# Designing a minibinder against a TonB C-terminal domain

How do you grip a strand whose backbone offers hydrogen bonds, but whose surroundings mix greasy valines with charged arginines? That is the problem posed by this site on the TonB C-terminal domain-containing protein from Fibrisoma montanum. All structures and outcomes here are computed predictions, and none is an experimental measurement.

Target: MAKPRDDKRPATTQPQLARAVIAHVTYPKVMAEGNYAGVVVVTFRIAEDSRVSQVTVHTANRKLNDELTGQLLGKKIQVPDLHPDDVCTVRLRFRH

Starting binder, 86 residues: VPNAYEYLLIFRDAKTGEPIVNALLFLPYPLSKRQVKEDVEEMAEMARDELSKAKAWVVEVRDKNTGKRYFFRWEGGRLEFIKEVN

Structure prediction before any mutation:
């Protein structure tokens, strides 16, 4: 069992953030079509309206990047102690 | 400027050579050999159901940025480094 997915988070806000982000993400079609499991690291900011902005998906695959950006950009994420414009980094773990 | 470092992991049954599962890592930083092993362990845990069907398996890790290939073997609950090929 690949649980928990966020066992390296040192602060309470980081585990809540990783969980909130994962809730908006579905398995990318590019990876599912090739039967790939894996990890994609993303960085982003949470704006003052609690919505995801400035998403960077750390791959060289434009289609994969566009897919994950579309899943996250503009999504509302509310976690305690998150400051606007802090850069957030999350490992998106995709199994199966 | 975003960084993109890609690794392809190919898991095969050690006895038959048949593919079991493939995994991809898309990271903003390159991995050392130690970090490659750590991410192999994480991927193996994520794919445990598939990998548990094999008594032993081998993983080839292809660093798409450098062309390096790392080989690890798992058997009896232990993951051992085998070789690095450029």
């Amino acid at each position: 069992m690949a649980k928990p997915r966020d066992d390296k988070r040192p602060a309470t806000t980081q585990p809540q953030l990783a969980r909130a982000v994962i809730a908006h993400v579905t398995y990318p079609k590019v990876m599912a079509e090739g039967n790939y499991a894996g990890v994609v690291v993303v960085t982003f900011r949470i704006a003052e309206d609690s919505r995801v902005s400035q998403v960077t998906v750390h791959t060289a695959n434009r289609k994969l990047n566009d897919e994950l950006t579309g899943q996250l950009l503009g999504k509302k994420i509310q976690v305690p102690d998150l400051h606007p414009d802090d850069v957030c980094t999350v490992r998106l773990r995709f199994r199966h | 400027v975003p960084n993109a470092y890609e690794y392809l992991l190919i898991f095969r049954d050690a006895k038959t050579g048949e593919p079991i599962v493939n995994a991809l890592l898309f990271l903003p930083y390159p991995l050392s050999k130690r970090q490659v092993k750590e991410d192999v362990e994480e991927m193996a845990e994520m794919a445990r159901d598939e990998l548990s069907k094999a008594k032993a398996w081998v993983v080839e890790v292809r660093d798409k940025n450098t062309g390096k290939r790392y080989f690890f073997r798992w058997e009896g609950g232990r993951l051992e480094f085998i070789k690095e090929v450029n």

In the starting model, the binder's second strand pairs with target A37, V39 and V41, while its first helix lies against target R91 through R95. Every swap is in the binder, and each trial is compared with the baseline, the best design up to that point.

## Trial 1: L25V and E45Y

L25, on the pairing strand, rests against target V39, while helix residue E45 has no lasting target contact. With both swaps, the binder is predicted to bind much less tightly. V25 only grazes target V39, and Y45 finds no partner. The shorter side chain may cost packing, though neither swap is tested alone.

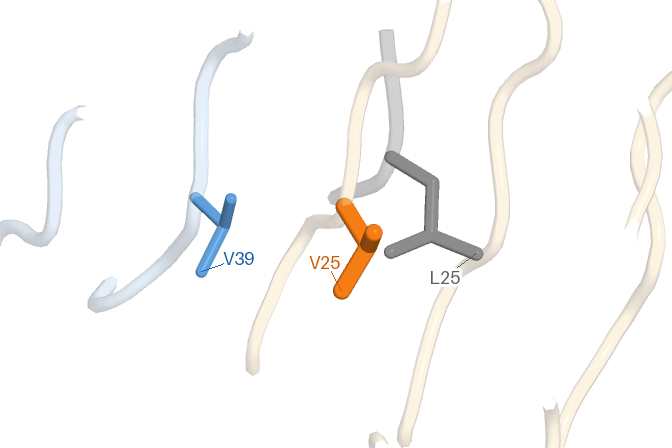
L25V beside target V39, with the old side chain gray, the new one orange and target residues blue. Each close-up shows one of several predicted models, with close polar atoms joined by dashes; a bond that most other predictions lack is treated as absent in the text.

## Trial 2: L8M and L24F

Both strand leucines touch target Y36, and L24 also makes backbone hydrogen bonds to target A37 and V39. Against the baseline, this variant ranks higher for predicted binding. F24 keeps those interactions, while M8 and some neighboring packing contacts slip away. An aromatic ring may suit the target tyrosine, but the credit cannot be divided. Both swaps carry forward.

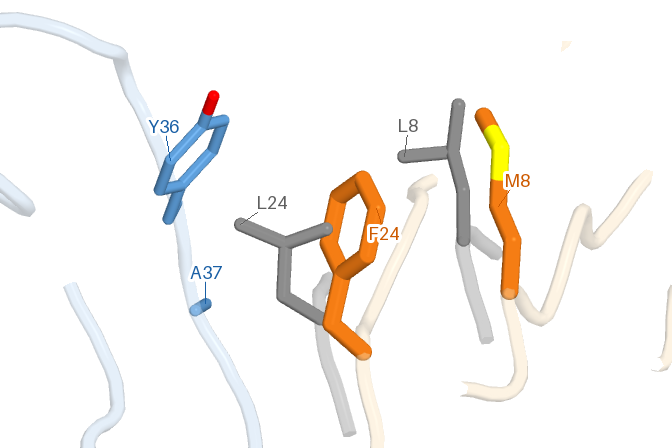
L24F and L8M with target Y36 and A37.

## Trial 3: N3S

Loop residue N3 has a backbone-mediated hydrogen bond with target H58. N3S makes for a much worse predicted binder. S3 hardly reaches the histidine, so asparagine may help hold the local geometry that the bond needs.

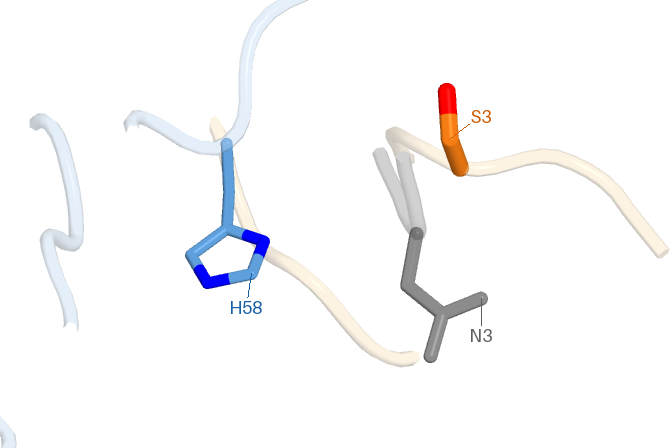
N3S near target H58.

## Trial 4: P28F

P28, just past the pairing strand, sits against target V41 and H58. With P28F, the modelled binder holds the target far less tightly. No reliable bound arrangement emerges. Phenylalanine may be too bulky here, and it also gives up proline's backbone restraint.

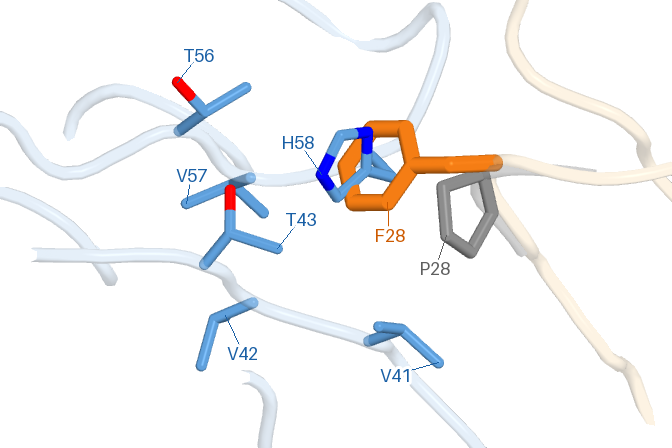
P28F overlaid on the earlier design's pose, with target V41, T56 and H58 among the residues drawn.

## Trial 5: L25K and E42K

L25 contacts target V39, and helix residue E42 forms salt bridges with target R91 and R93. The double variant ranks far below the baseline for predicted binding. Its placement is uncertain. Either lysine could be responsible, since one puts charge against a valine and the other faces like-charged arginines.

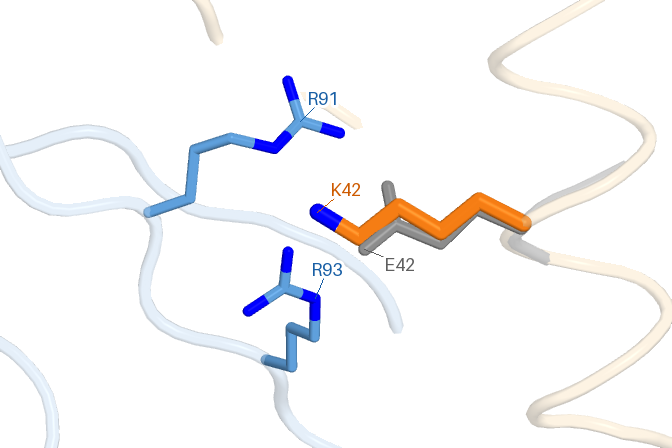
E42K overlaid on the earlier design's pose, with target R91 and R93.

## Trial 6: F26Y and M43H

F26 pairs through its backbone with target V39 and V41 and touches target V40 and T59. Helix residue M43 lies over target G38. These swaps make for a much poorer predicted binder, with no dependable docking. Both add polarity at packed positions, a plausible cost that cannot be assigned to either.

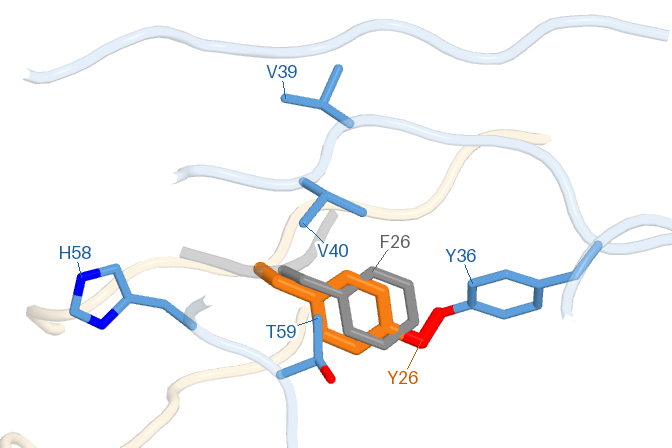
F26Y with target Y36, V39, V40, H58 and T59.

## Trial 7: L27E

L27, on the pairing strand, only brushes target V39, V41, H58 and R91. With L27E, predicted binding is far weaker. The complex cannot be placed confidently. Despite the nearby arginine, a carboxylate may be poorly suited to a spot beside two valines.

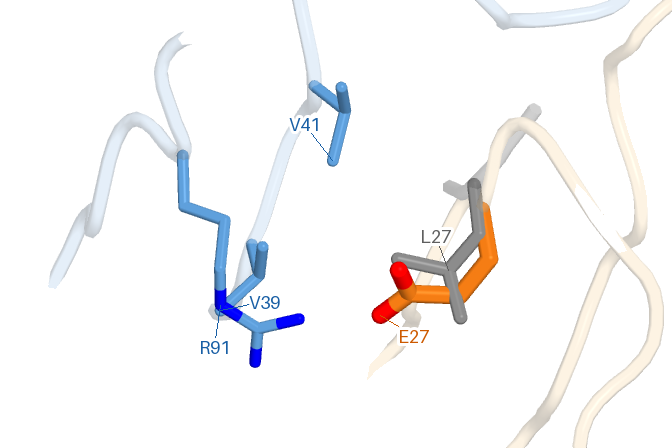
L27E overlaid on the earlier design's pose, with target V39, V41 and R91.

## Trial 8: L27V

The same lightly touching leucine becomes a smaller hydrophobic residue. L27V ranks far below the baseline for predicted binding, and no convincing complex forms. Unwanted charge therefore cannot be the whole explanation at this position; leucine's length or shape probably matters.

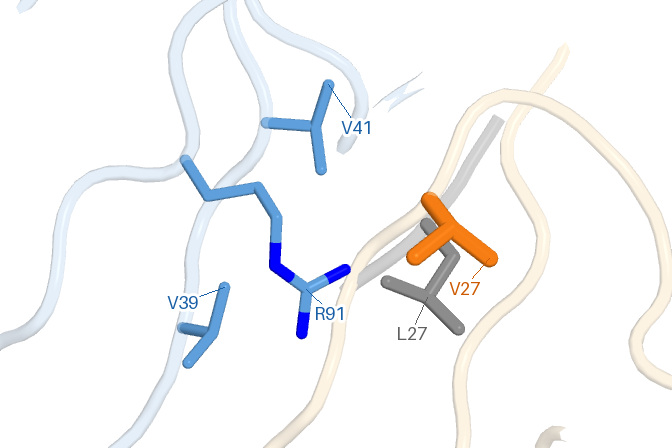
L27V near target V39, V41 and R91.

## Trial 9: L27G

This swap removes the leucine side chain and its glancing contacts altogether. L27G makes for a far worse predicted binder, again without a trustworthy pose. Such faint contacts do not explain the sensitivity. L27 may instead support the binder's own fold and keep the strand in position.

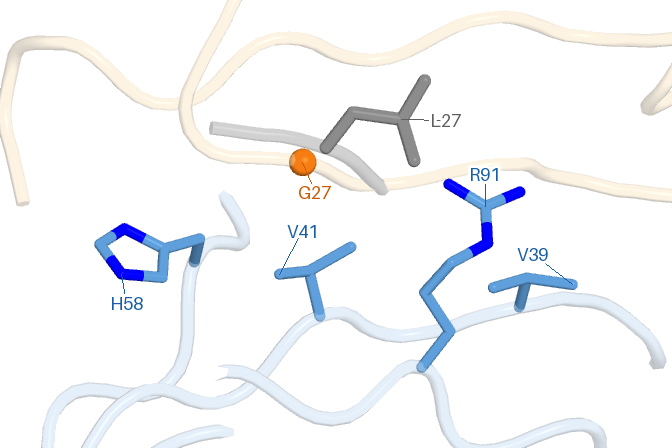
L27G near target V39, V41, H58 and R91.

## Trial 10: F24M

F24 leans on target Y36 and pairs with target A37 and V39. With F24M, the binder is expected to bind about as tightly. M24 preserves those interactions, while binder E6 gains a hydrogen bond to the target A60 backbone and binder F26 reaches target L64. An aromatic ring seems optional here. The baseline keeps F24.

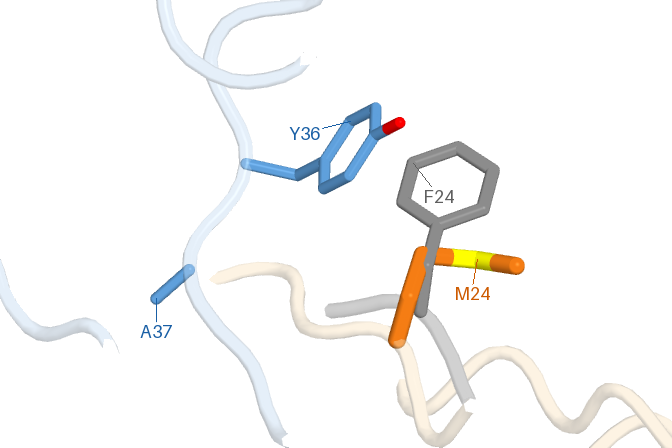
F24M with target Y36 and A37.

## Trial 11: F26G and E42H

F26 provides strand pairing and packing against target V40 and T59, while E42 bridges to target R91 and R93. The variant ranks far lower than the baseline for predicted binding, and its pose is unresolved. One swap removes a ring and the other a negative charge, so this trial cannot separate their effects.

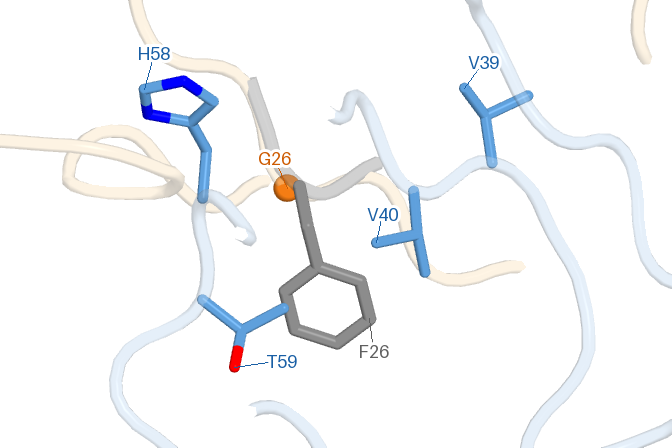
F26G overlaid on the earlier design's pose, with target V39, V40, H58 and T59.

## Trial 12: A47E

Helix residue A47 makes no persistent target contact. A47E makes for a better predicted binder. E47 reaches target R95 and H96, hydrogen bonding with the histidine, including its backbone. A longer, acidic side chain plausibly suits this basic end of the target chain. The swap joins the baseline.

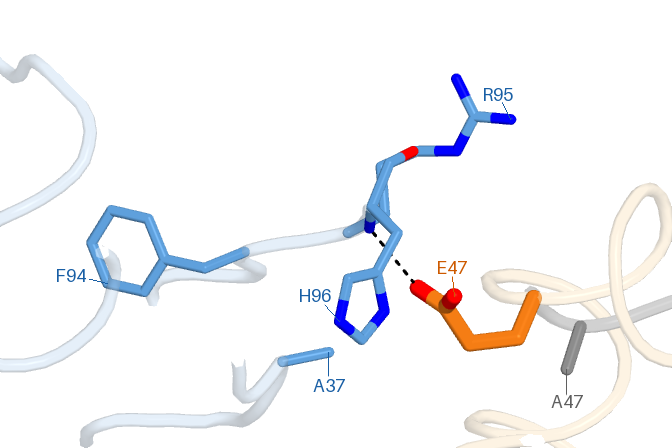
A47E with target A37, F94, R95 and H96.

## Trial 13: A4L

Loop residue A4 nestles against target T59. With A4L, the binder is predicted to bind less tightly. L4 extends its contacts to target H58 and A60, but the hydrogen bond between binder N3 and target H58 disappears. The extra bulk may displace the loop, costing more than the added packing returns.

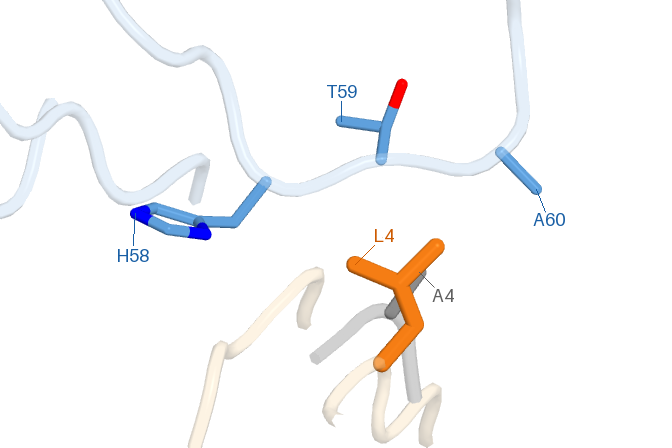
A4L with target H58, T59 and A60.

## Trial 14: D39Q

Binder D39, on the helix, forms a salt bridge with target R91. D39Q ranks far below the baseline for predicted binding and yields no reliable complex. Glutamine can hydrogen bond but is longer and neutral, which suggests that the short acid matters for engaging this arginine.

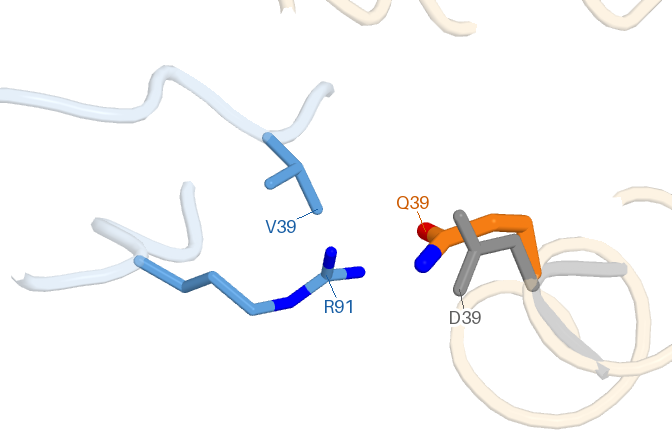
D39Q overlaid on the earlier design's pose, with target V39 and R91.

## Trial 15: A4I and N22A

A4 touches target T59, and strand residue N22 pairs through its backbone with target A37. Together the swaps make for a much worse predicted binder, of uncertain placement. Crowding at position 4 would agree with the leucine trial, but losing the asparagine could also contribute.

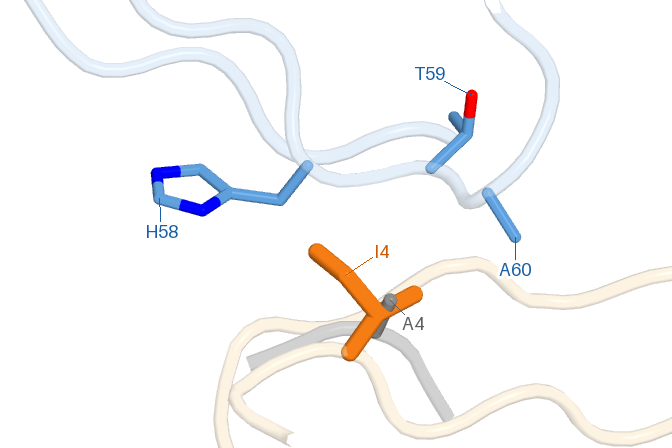
A4I near target H58, T59 and A60.

## Trial 16: F26G

In the current baseline, F26 contacts target V40, T59 and L64 and pairs with target V39 and V41. With F26G alone, the binder is predicted to bind more tightly. G26 retains the backbone bonds, while binder E6 settles against target T59 and A60 and hydrogen bonds to the A60 backbone. Removing the ring may allow that closer approach.

The swap carries forward. It also casts suspicion on E42H in trial 11, although that variant lacked A47E.

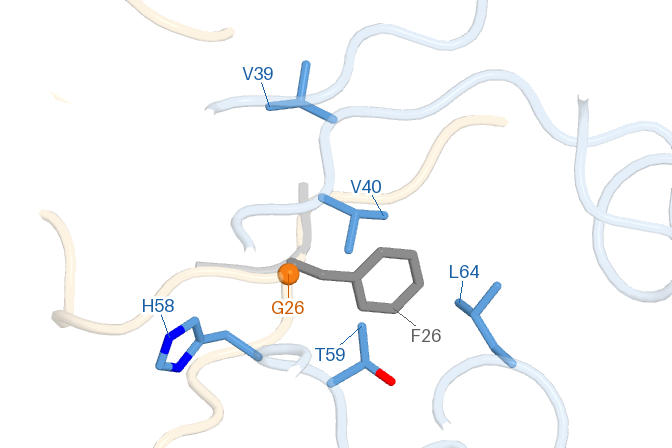
F26G with target V39, V40, H58, T59 and L64.

## Trial 17: G26V and P28S

G26 pairs with target V39 and V41, while P28 rests on target V41 and H58. This variant ranks far below the baseline for predicted binding, with no well-defined pose. Valine might crowd the newly opened space, or serine might loosen the loop; either could explain the result.

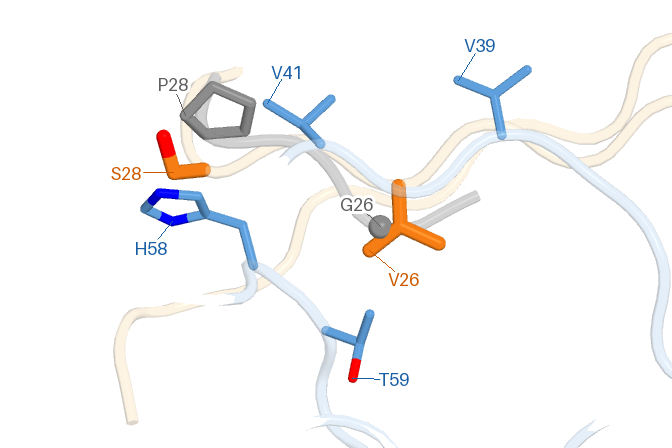
G26V and P28S with target V39, V41, H58 and T59.

## Trial 18: A23L

Strand residue A23 lies against target A37. A23L makes for a worse predicted binder. L23 also reaches target G38, but binder N22 loses its backbone pairing with target A37, and binder M8 and N22 leave target Y36. The larger side chain probably pries this end of the strand away.

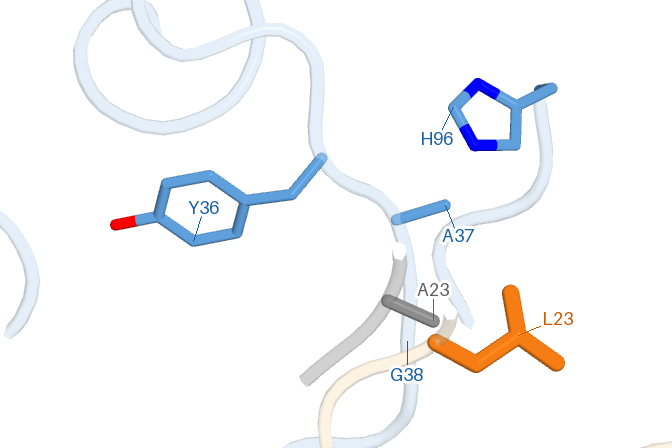
A23L with target Y36, A37, G38 and H96.

## What this target wants

The best design carries L8M, L24F, F26G and A47E. It is predicted to bind far better than the start, with a confidently modelled interface.

Final binder: VPNAYEYMLIFRDAKTGEPIVNAFLGLPYPLSKRQVKEDVEEMAEMERDELSKAKAWVVEVRDKNTGKRYFFRWEGGRLEFIKEVN

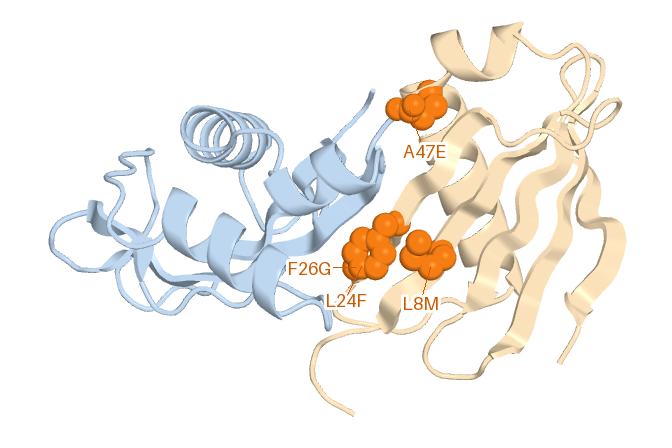
The final complex, with the target pale blue, the binder pale orange and side chains that differ from the start shown as orange spheres.

The predictions favor intact backbone pairing from binder positions 22, 24 and 26 to target A37, V39 and V41. Along that binder strand, they prefer small alanine at 23, a hydrophobic residue such as phenylalanine or methionine at 24, and glycine at 26. Leucine at 27 is preferred over every replacement tried. L25 and P28 supply packing against target V39 and V41 and look worth keeping, though the evidence for L25 comes only from paired swaps.

On the binder's helix, the models favor acids: D39 facing target R91, E47 facing target R95 and H96, and probably E42 facing target R91 and R93. Near target H58 and T59, they favor binder N3 and a small residue at 4.

The changes to avoid, on these predictions, are removing those acids, replacing L27, and adding bulk at binder positions 4, 23 or 28. Extra packing appears to be a poor trade when it costs a backbone hydrogen bond.